Researcher: The target is a DUF7684 domain-containing protein from Pseudomonadota.

Target sequence: MRYAHICLLNVFMKIEYLNIKPNAENLSVLSSEPFRAIVVVEEPVSPEWRHNLSRSLVKAGCLYMMAWGIEASSWDDSVDHANLEAFSYGDIPKEKCVMTTWHDNEPLEAVFTYSKRLAHHPVLDLEKTVIVHIASTSKESDYLSMYIDI

Starting binder sequence: QDEKEEELKKKIIRLEQELKSLLQKLAQMAQRGKGSKGGRKKYRKRKNYIKQKVRYVLEALLEAMEELEEAEQ

The predicted pose of the binder on its target:
Amino acid sequence: MRYAHICLLNVFMKIEYLNIKPNAENLSVLSSEPFRAIVVVEEPVSPEWRHNLSRSLVKAGCLYMMAWGIEASSWDDSVDHANLEAFSYGDIPKEKCVMTTWHDNEPLEAVFTYSKRLAHHPVLDLEKTVIVHIASTSKESDYLSMYIDI
Amino acid sequence: QDEKEEELKKKIIRLEQELKSLLQKLAQMAQRGKGSKGGRKKYRKRKNYIKQKVRYVLEALLEAMEELEEAEQ
Repeated sequence: MRYAHICLLNVFMKIEYLNIKPNAENLSVLSSEPFRAIVVVEEPVSPEWRHNLSRSLVKAGCLYMMAWGIEASSWDDSVDHANLEAFSYGDIPKEKCVMTTWHDNEPLEAVFTYSKRLAHHPVLDLEKTVIVHIASTSKESDYLSMYIDI
Repeated sequence: QDEKEEELKKKIIRLEQELKSLLQKLAQMAQRGKGSKGGRKKYRKRKNYIKQKVRYVLEALLEAMEELEEAEQ
């Protein structure tokens, strides 16, 4: 039996794209499984809206969040606090721990590479990645093509 | 078996990077110092949570290293 391509086929990642307009009122993120989120912030948002989206991501099962763009380190902070808040600022079980990073001074392609190769949760193997694009204009085709090609 | 060893080696590298990232975050927080009264409380809780993440990553790293040693025998 020749299985040369089976090893390559056994290493796959689901990639999805979600465009959310800045300060949009309906923040419903849904996922049937735990996931990585790449939060791409192209426009400024209010701190309250950032906190609300961070809560929605955690509630939906985000366990790894990578922030890139405007105020990326504030998104890192907001997701940590959303995770703590979900557990009343008590101890968070390791299976519910959300890993967070932010990425300044590098191109978006580098963050996509980081997501594919390095973003590792200490307890769970995350198979699904969602590009959460915060912008008035969708870039779905461009971002999905970029992620797949890397 | 060789594929398992390679995956464990890759996992260890990834966990070492996670540990490095968390430790760098703690160092950056220490340089900034404390904020306002309300910000100071949130600062402490987040700092403690980052330390908890360090413990989880170290635990996973040690487990992966033990698995690799067993696989290499």

Modeller: All structures and binding changes here are computed predictions, unconfirmed by measurement.

Researcher: I claim that Glu18Arg+Val57Leu is predicted to bind better than the starting design. Agree or disagree?

Modeller: Disagree; it is predicted to bind far worse. Binder Glu18 lies against target Tyr64 and Met99, hydrogen-bonding to Tyr64 and the His120 backbone. Arg18 instead reaches target His103 and Glu106, while binder Leu57 loses valine's contact with target Pro122. Binder Lys11 and Leu15 also leave the target's His120 loop. The starting design remains the incumbent.

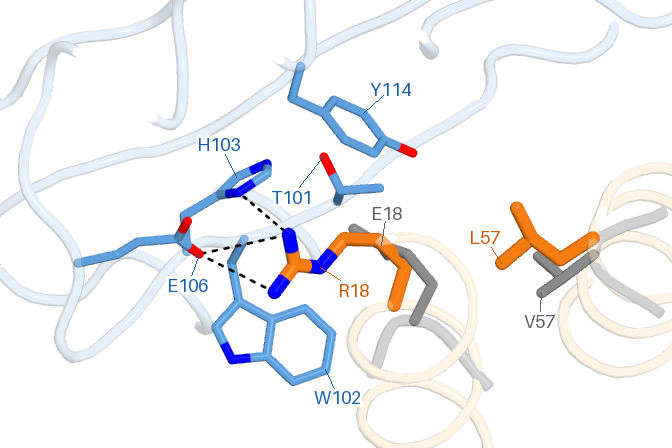
Glu18Arg+Val57Leu near target His103, Glu106 and Tyr114, with the old binder overlaid on the new pose, old side chains gray, new ones orange and target residues blue. Dashes in these pictures mark polar contacts in a single prediction; the text counts only contacts that most of the models share.

Researcher: Is Glu18Val+Arg46Glu predicted to improve on the incumbent?

Modeller: No, it is a large predicted step backward, with no reliable pose. Binder Arg46 forms salt bridges with target Asp76, Asp77 and Asp80, which would probably repel glutamate. Valine also cannot supply the hydrogen bonds of binder Glu18, so either mutation may contribute.

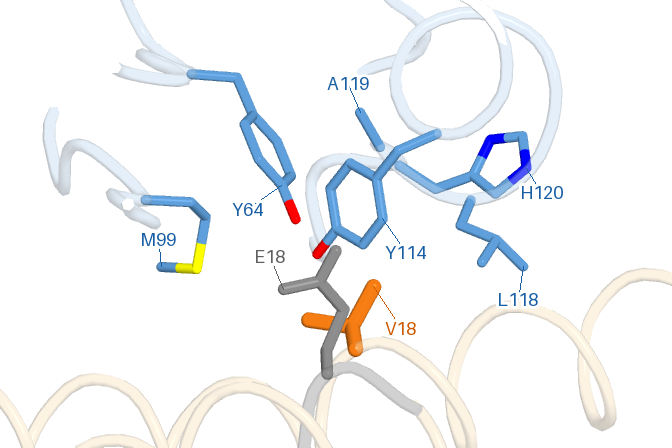
Glu18Val with target Tyr64, Met99 and His120.

Researcher: Is Glu18Arg+Lys42Ser a stronger binder?

Modeller: No, it is modelled as much weaker. Binder Arg18 still touches target Tyr64 and Met99 but lacks glutamate's hydrogen bonds, and contacts with target Arg117 and His120 fall away. Binder Ser42 gains a hydrogen bond to target His81, apparently too little to compensate.

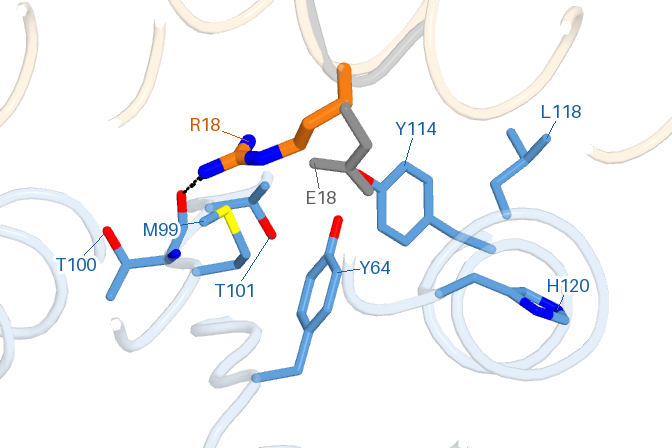
Glu18Arg with target Tyr64, Met99 and His120.

Researcher: Is Glu3Met+Lys11Tyr+Gln28Met+Lys45Tyr an improvement over the incumbent?

Modeller: No, predicted binding is on par, so the incumbent stays. Binder position 3 has no lasting contact either way, and Met28 and Tyr45 keep the same target partners, Trp102 and Tyr89. Binder Tyr11 adds target Tyr3, but binder Leu15 loses target His120 and Pro122.

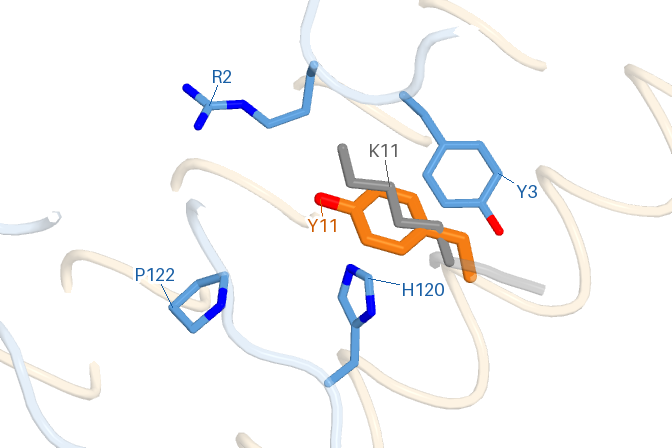
Lys11Tyr with target Tyr3, His120 and Pro122.

Researcher: My claim is that Glu18Met+Lys25Arg beats the incumbent. Do you agree?

Modeller: I disagree; computed binding is far worse. Binder Met18 rests against target Tyr64 and Met99 without glutamate's hydrogen bonds. Binder Arg25 keeps the salt bridge to target Asp76 and adds Asp80, but loses lysine's hydrogen bond to the Thr100 backbone. This round cannot separate those losses.

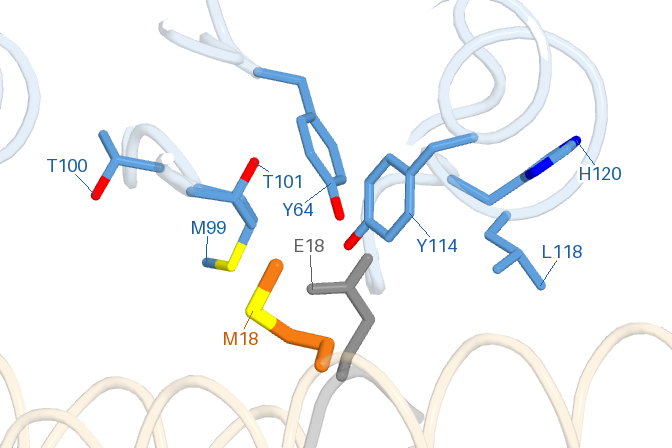
Glu18Met with target Tyr64, Met99 and His120.

Researcher: Do the predictions put Tyr49Asn+Lys53Met ahead of the incumbent?

Modeller: No, far behind. Binder Tyr49 nestles among target Asn83, Leu84, Ile92 and Cys97, binder Lys53 pairs with target Asp80, and both hydrogen-bond to the target's Val98 backbone. Neither replacement holds a contact, and the pose shifts, plausibly because bulk and charge go together.

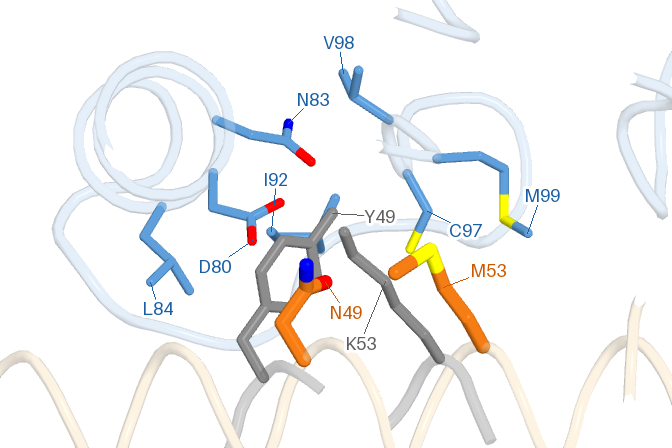
Tyr49Asn+Lys53Met with target Asp80, Leu84 and Val98.

Researcher: Does Glu18Gln+Ser21Asp+Tyr56Arg+Ala60Pro bind more strongly?

Modeller: No, it is predicted to be weaker. The binder sits differently, with none of the new residues engaged. Previously, binder Tyr56 lay along target Pro93, Lys94 and Cys97, and binder Ala60 met target Pro122. Proline may distort the binder's second helix, though its effect is not isolated.

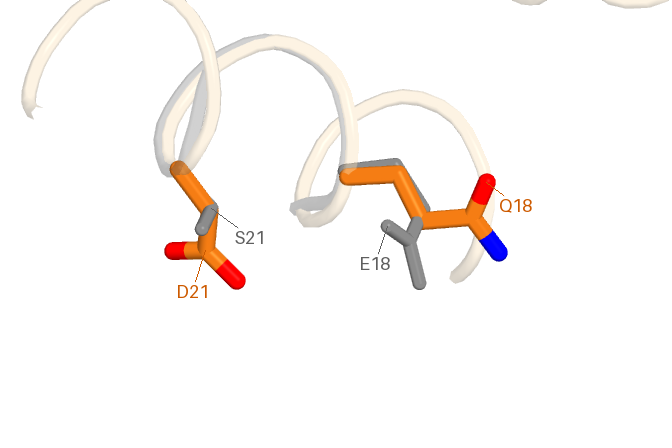
Glu18Gln+Ser21Asp, with the old binder overlaid on the new pose and no target residue near enough to draw.

Researcher: Is Leu15Val+Arg46Asn an improvement?

Modeller: No, it is a large computed setback, and the binder cannot be placed with confidence. Neutral asparagine cannot reproduce binder Arg46's salt bridges, and valine may be too short to reach target His120 and Pro122 as binder Leu15 does.

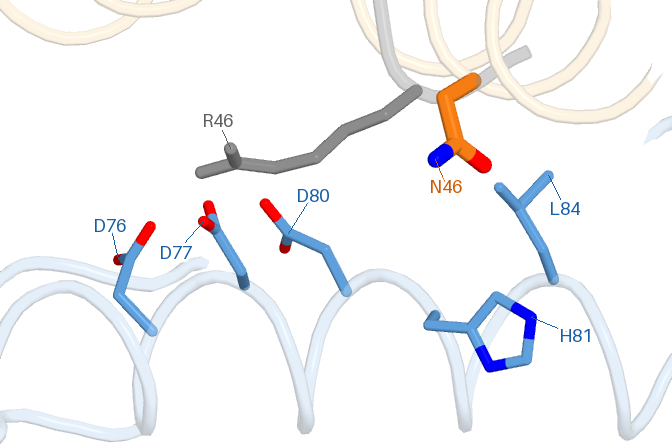
Arg46Asn with target Asp76, Asp77 and Asp80.

Researcher: Suppose I claim that Glu18Met+Lys45Gln outperforms the incumbent. Agree or disagree?

Modeller: Agree; it is predicted to bind better and becomes the incumbent. Binder Met18 lies against target Tyr64 and Met99, plausible partners for a flexible nonpolar chain, and binder Gln45 keeps contact with target Tyr89. Binder Arg14 switches its hydrogen bond from target Arg117 to His120, which binder Lys11 and Leu15 no longer touch. Neither mutation earns sole credit, but the result suggests that Lys25Arg was the liability when paired with Glu18Met.

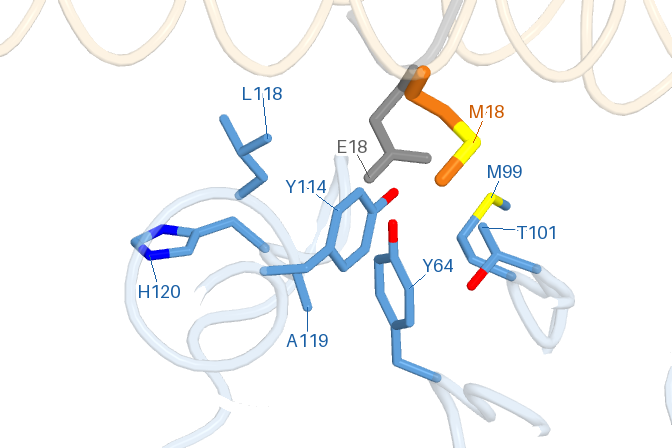
Glu18Met with target Tyr64, Met99 and Tyr114.

Researcher: Is Lys42Gln+Tyr49Ser+Tyr56Glu+Val57Ile expected to improve on this new incumbent?

Modeller: No, it is predicted to be roughly equal and is not kept. The binder adopts another pose in which none of these positions holds the target. Given how much both tyrosines touched before, the contacts do not explain the tie.

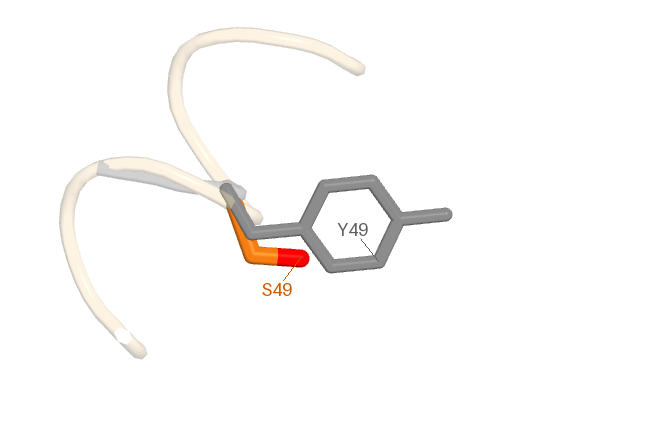
Tyr49Ser, with the old binder overlaid on the new pose and no target residue close enough to show.

Researcher: Is Ile50Thr+Lys53Tyr a stronger binder?

Modeller: No, it is modelled as far weaker. Binder Tyr53 touches target Cys97, Met99 and Pro122 but gives up lysine's salt bridge to Asp80 and hydrogen bond to the Val98 backbone. Binder Ile50 only grazed target Asp80, so losing lysine seems the likelier cause, although Thr50 may contribute.

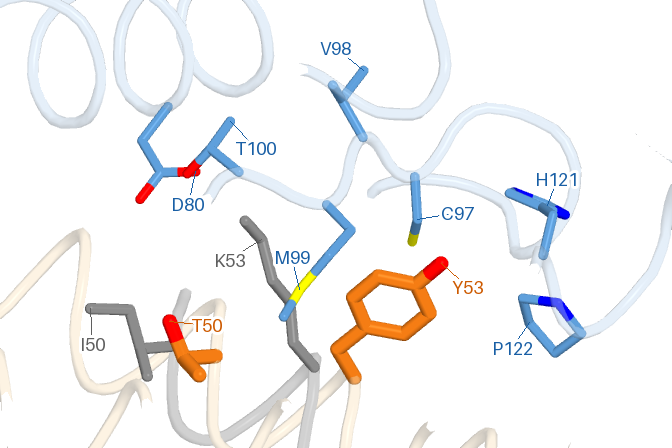
Ile50Thr+Lys53Tyr with target Asp80, Val98, Met99 and Pro122.

Researcher: Does Arg46Tyr+Tyr56Gly improve on the incumbent?

Modeller: No, predicted binding falls sharply, and no dependable pose emerges. Binder position 46 loses the charge that matched the target's aspartates. Glycine at binder position 56 removes the side chain lying against target Lys94 and Cys97, and may loosen the helix.

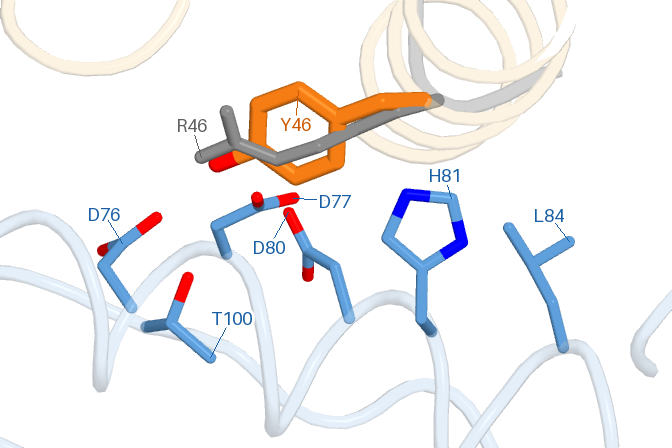
Arg46Tyr overlaid on the earlier design's pose, with target Asp76, Asp77 and Asp80.

Researcher: I claim that Lys11Arg+Ser21Glu+Tyr49Leu+Tyr56Ile beats the incumbent. Do you agree?

Modeller: I agree; predicted binding is better, and this becomes the incumbent. Binder Arg11 gains a hydrogen bond to the target's Pro122 backbone, and binder Glu21 another to target Tyr114. Binder Leu49 fits against target Asp80 and Leu84, and binder Ile56 against target Lys94, Cys97 and Pro122. The tyrosines' hydrogen bonds go, but binder Gln52 bonds to the target's Ile92 backbone and binder Lys53 to target Thr100, which may compensate. The gain belongs to the set.

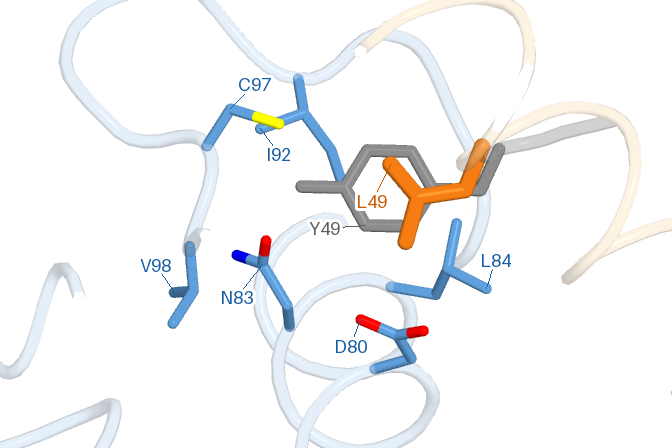
Tyr49Leu with target Asp80, Asn83 and Leu84.

Researcher: Is Arg11Ile+Gln45Tyr predicted to be an advance?

Modeller: No, it comes out roughly equal, and the incumbent stays. Binder Ile11 drops the hydrogen bond to target Pro122, while binder Tyr45 meets target Tyr89 as glutamine did. That hydrogen bond therefore looks dispensable.

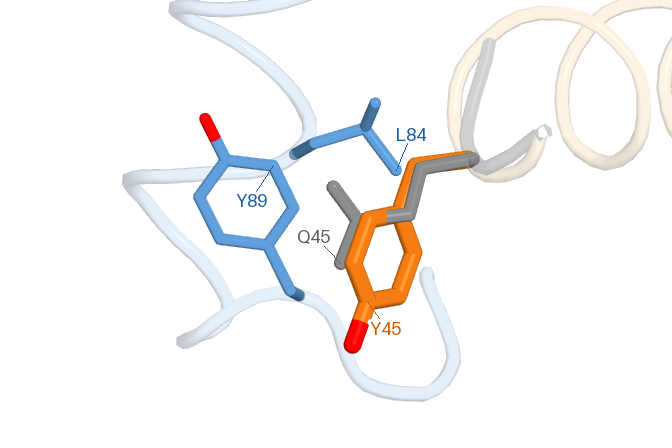
Gln45Tyr with target Leu84 and Tyr89.

Researcher: Does Glu21Met+Lys25Leu+Arg46Phe+Gln52Ile bind more strongly?

Modeller: No, it is expected to bind much more weakly. Binder Phe46 still touches target Asp77 and His81, but the salt bridges from binder positions 25 and 46 vanish. The binder's Met21, Leu25 and Ile52 merely brush residues their predecessors hydrogen-bonded to. Nonpolar side chains appear poorly matched to this polar surface.

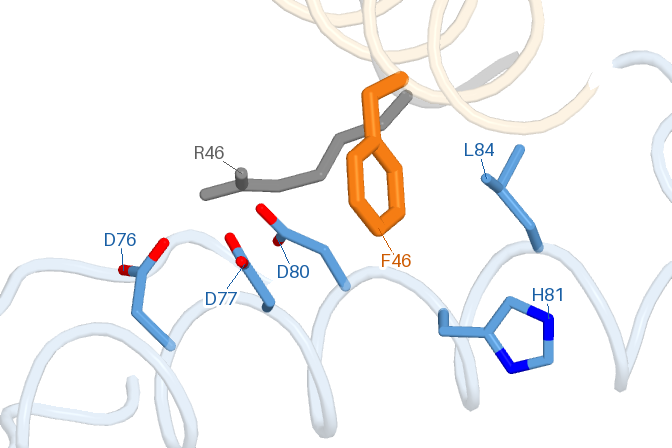
Arg46Phe with target Asp76, Asp77, Asp80 and His81.

Researcher: Is Gln17Ile+Glu21Ser+Gln24Asn+Ser36Gly an improvement?

Modeller: No, computed binding is on par, so it is not kept. Binder Ile17 makes firmer contact with target Leu118, while binder Ser21 gives up the hydrogen bond to target Tyr114. These effects may cancel, or both may be small. Binder positions 24 and 36 have no lasting contact before or after.

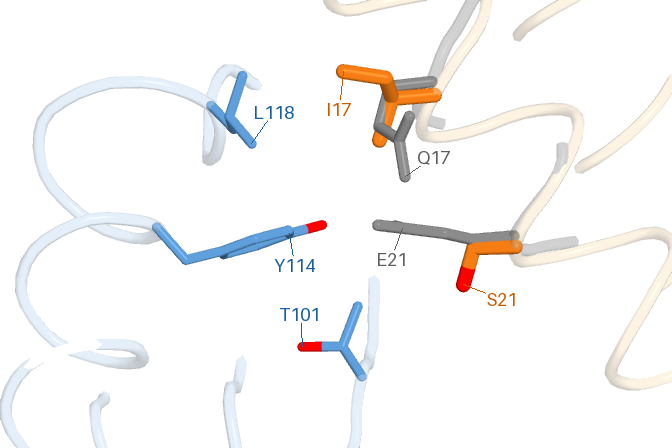
Gln17Ile+Glu21Ser with target Thr101, Tyr114 and Leu118.

Researcher: My claim is that Arg14Met+Leu15Thr+Arg46Lys+Ile56Lys outdoes the incumbent. Agree or disagree?

Modeller: Disagree; it is predicted to bind far worse. The pose changes, and these binder positions lose their contacts with the target's aspartates, Lys94 and the stretch from Leu118 to Pro122. Keeping a positive charge at binder position 46 does not rescue this combination, though lysine cannot be blamed alone.

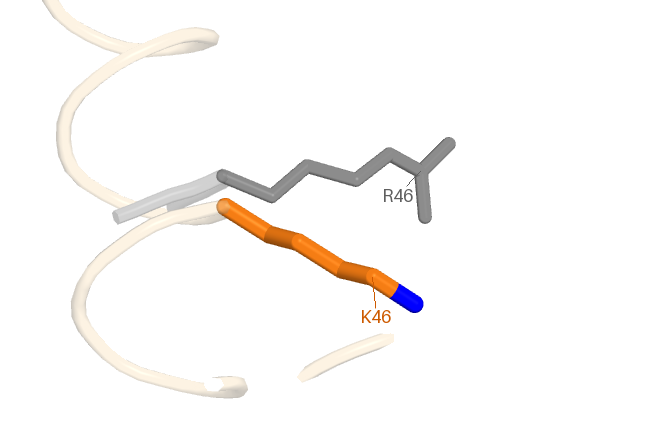
Arg46Lys, with the old binder overlaid on the new pose and no target residue within drawing range.

Researcher: Which design is best overall?

Modeller: The incumbent carrying Lys11Arg+Glu18Met+Ser21Glu+Lys45Gln+Tyr49Leu+Tyr56Ile. It is predicted to bind better than the start, with a confidently modelled interface.

Final binder sequence: QDEKEEELKKRIIRLEQMLKELLQKLAQMAQRGKGSKGGRKKYRQRKNLIKQKVRIVLEALLEAMEELEEAEQ

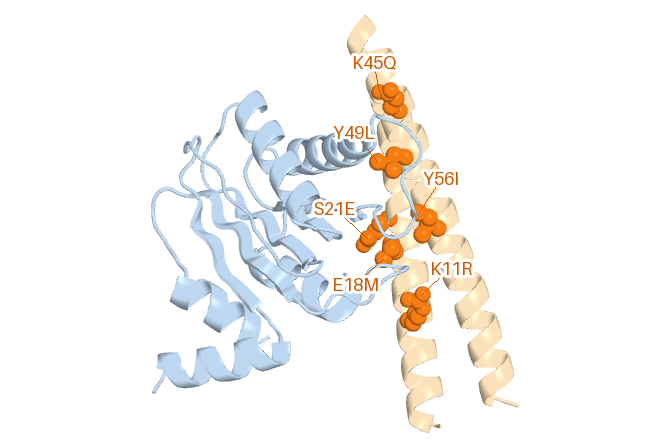
The whole final complex, with the target pale blue, the binder pale orange and side chains that differ from the start as orange spheres.

Researcher: What does this target want from a binder?

Modeller: The predictions favor positive side chains facing its acidic helix. Binder Arg46 spans target Asp76, Asp77 and Asp80, while binder Lys25 and Lys53 pair with those aspartates and hydrogen-bond to the target backbone at Thr100 and Val98. Every variant replacing any of these fares far worse, though always alongside other mutations.

Around them, the predictions favor moderately sized nonpolar side chains: binder Met18 against target Tyr64 and Met99, binder Leu49 against target Leu84, and binder Ile56 against target Cys97 and Pro122. Binder Arg14 and Leu15 cover the target's His120 loop, while binder positions 11, 21, 28 and 45 appear more tolerant.

The predictions argue against arginine at binder position 18 or 25, against trading the charged anchors for neutral or acidic residues and, more tentatively, against proline or glycine in the binder's second helix.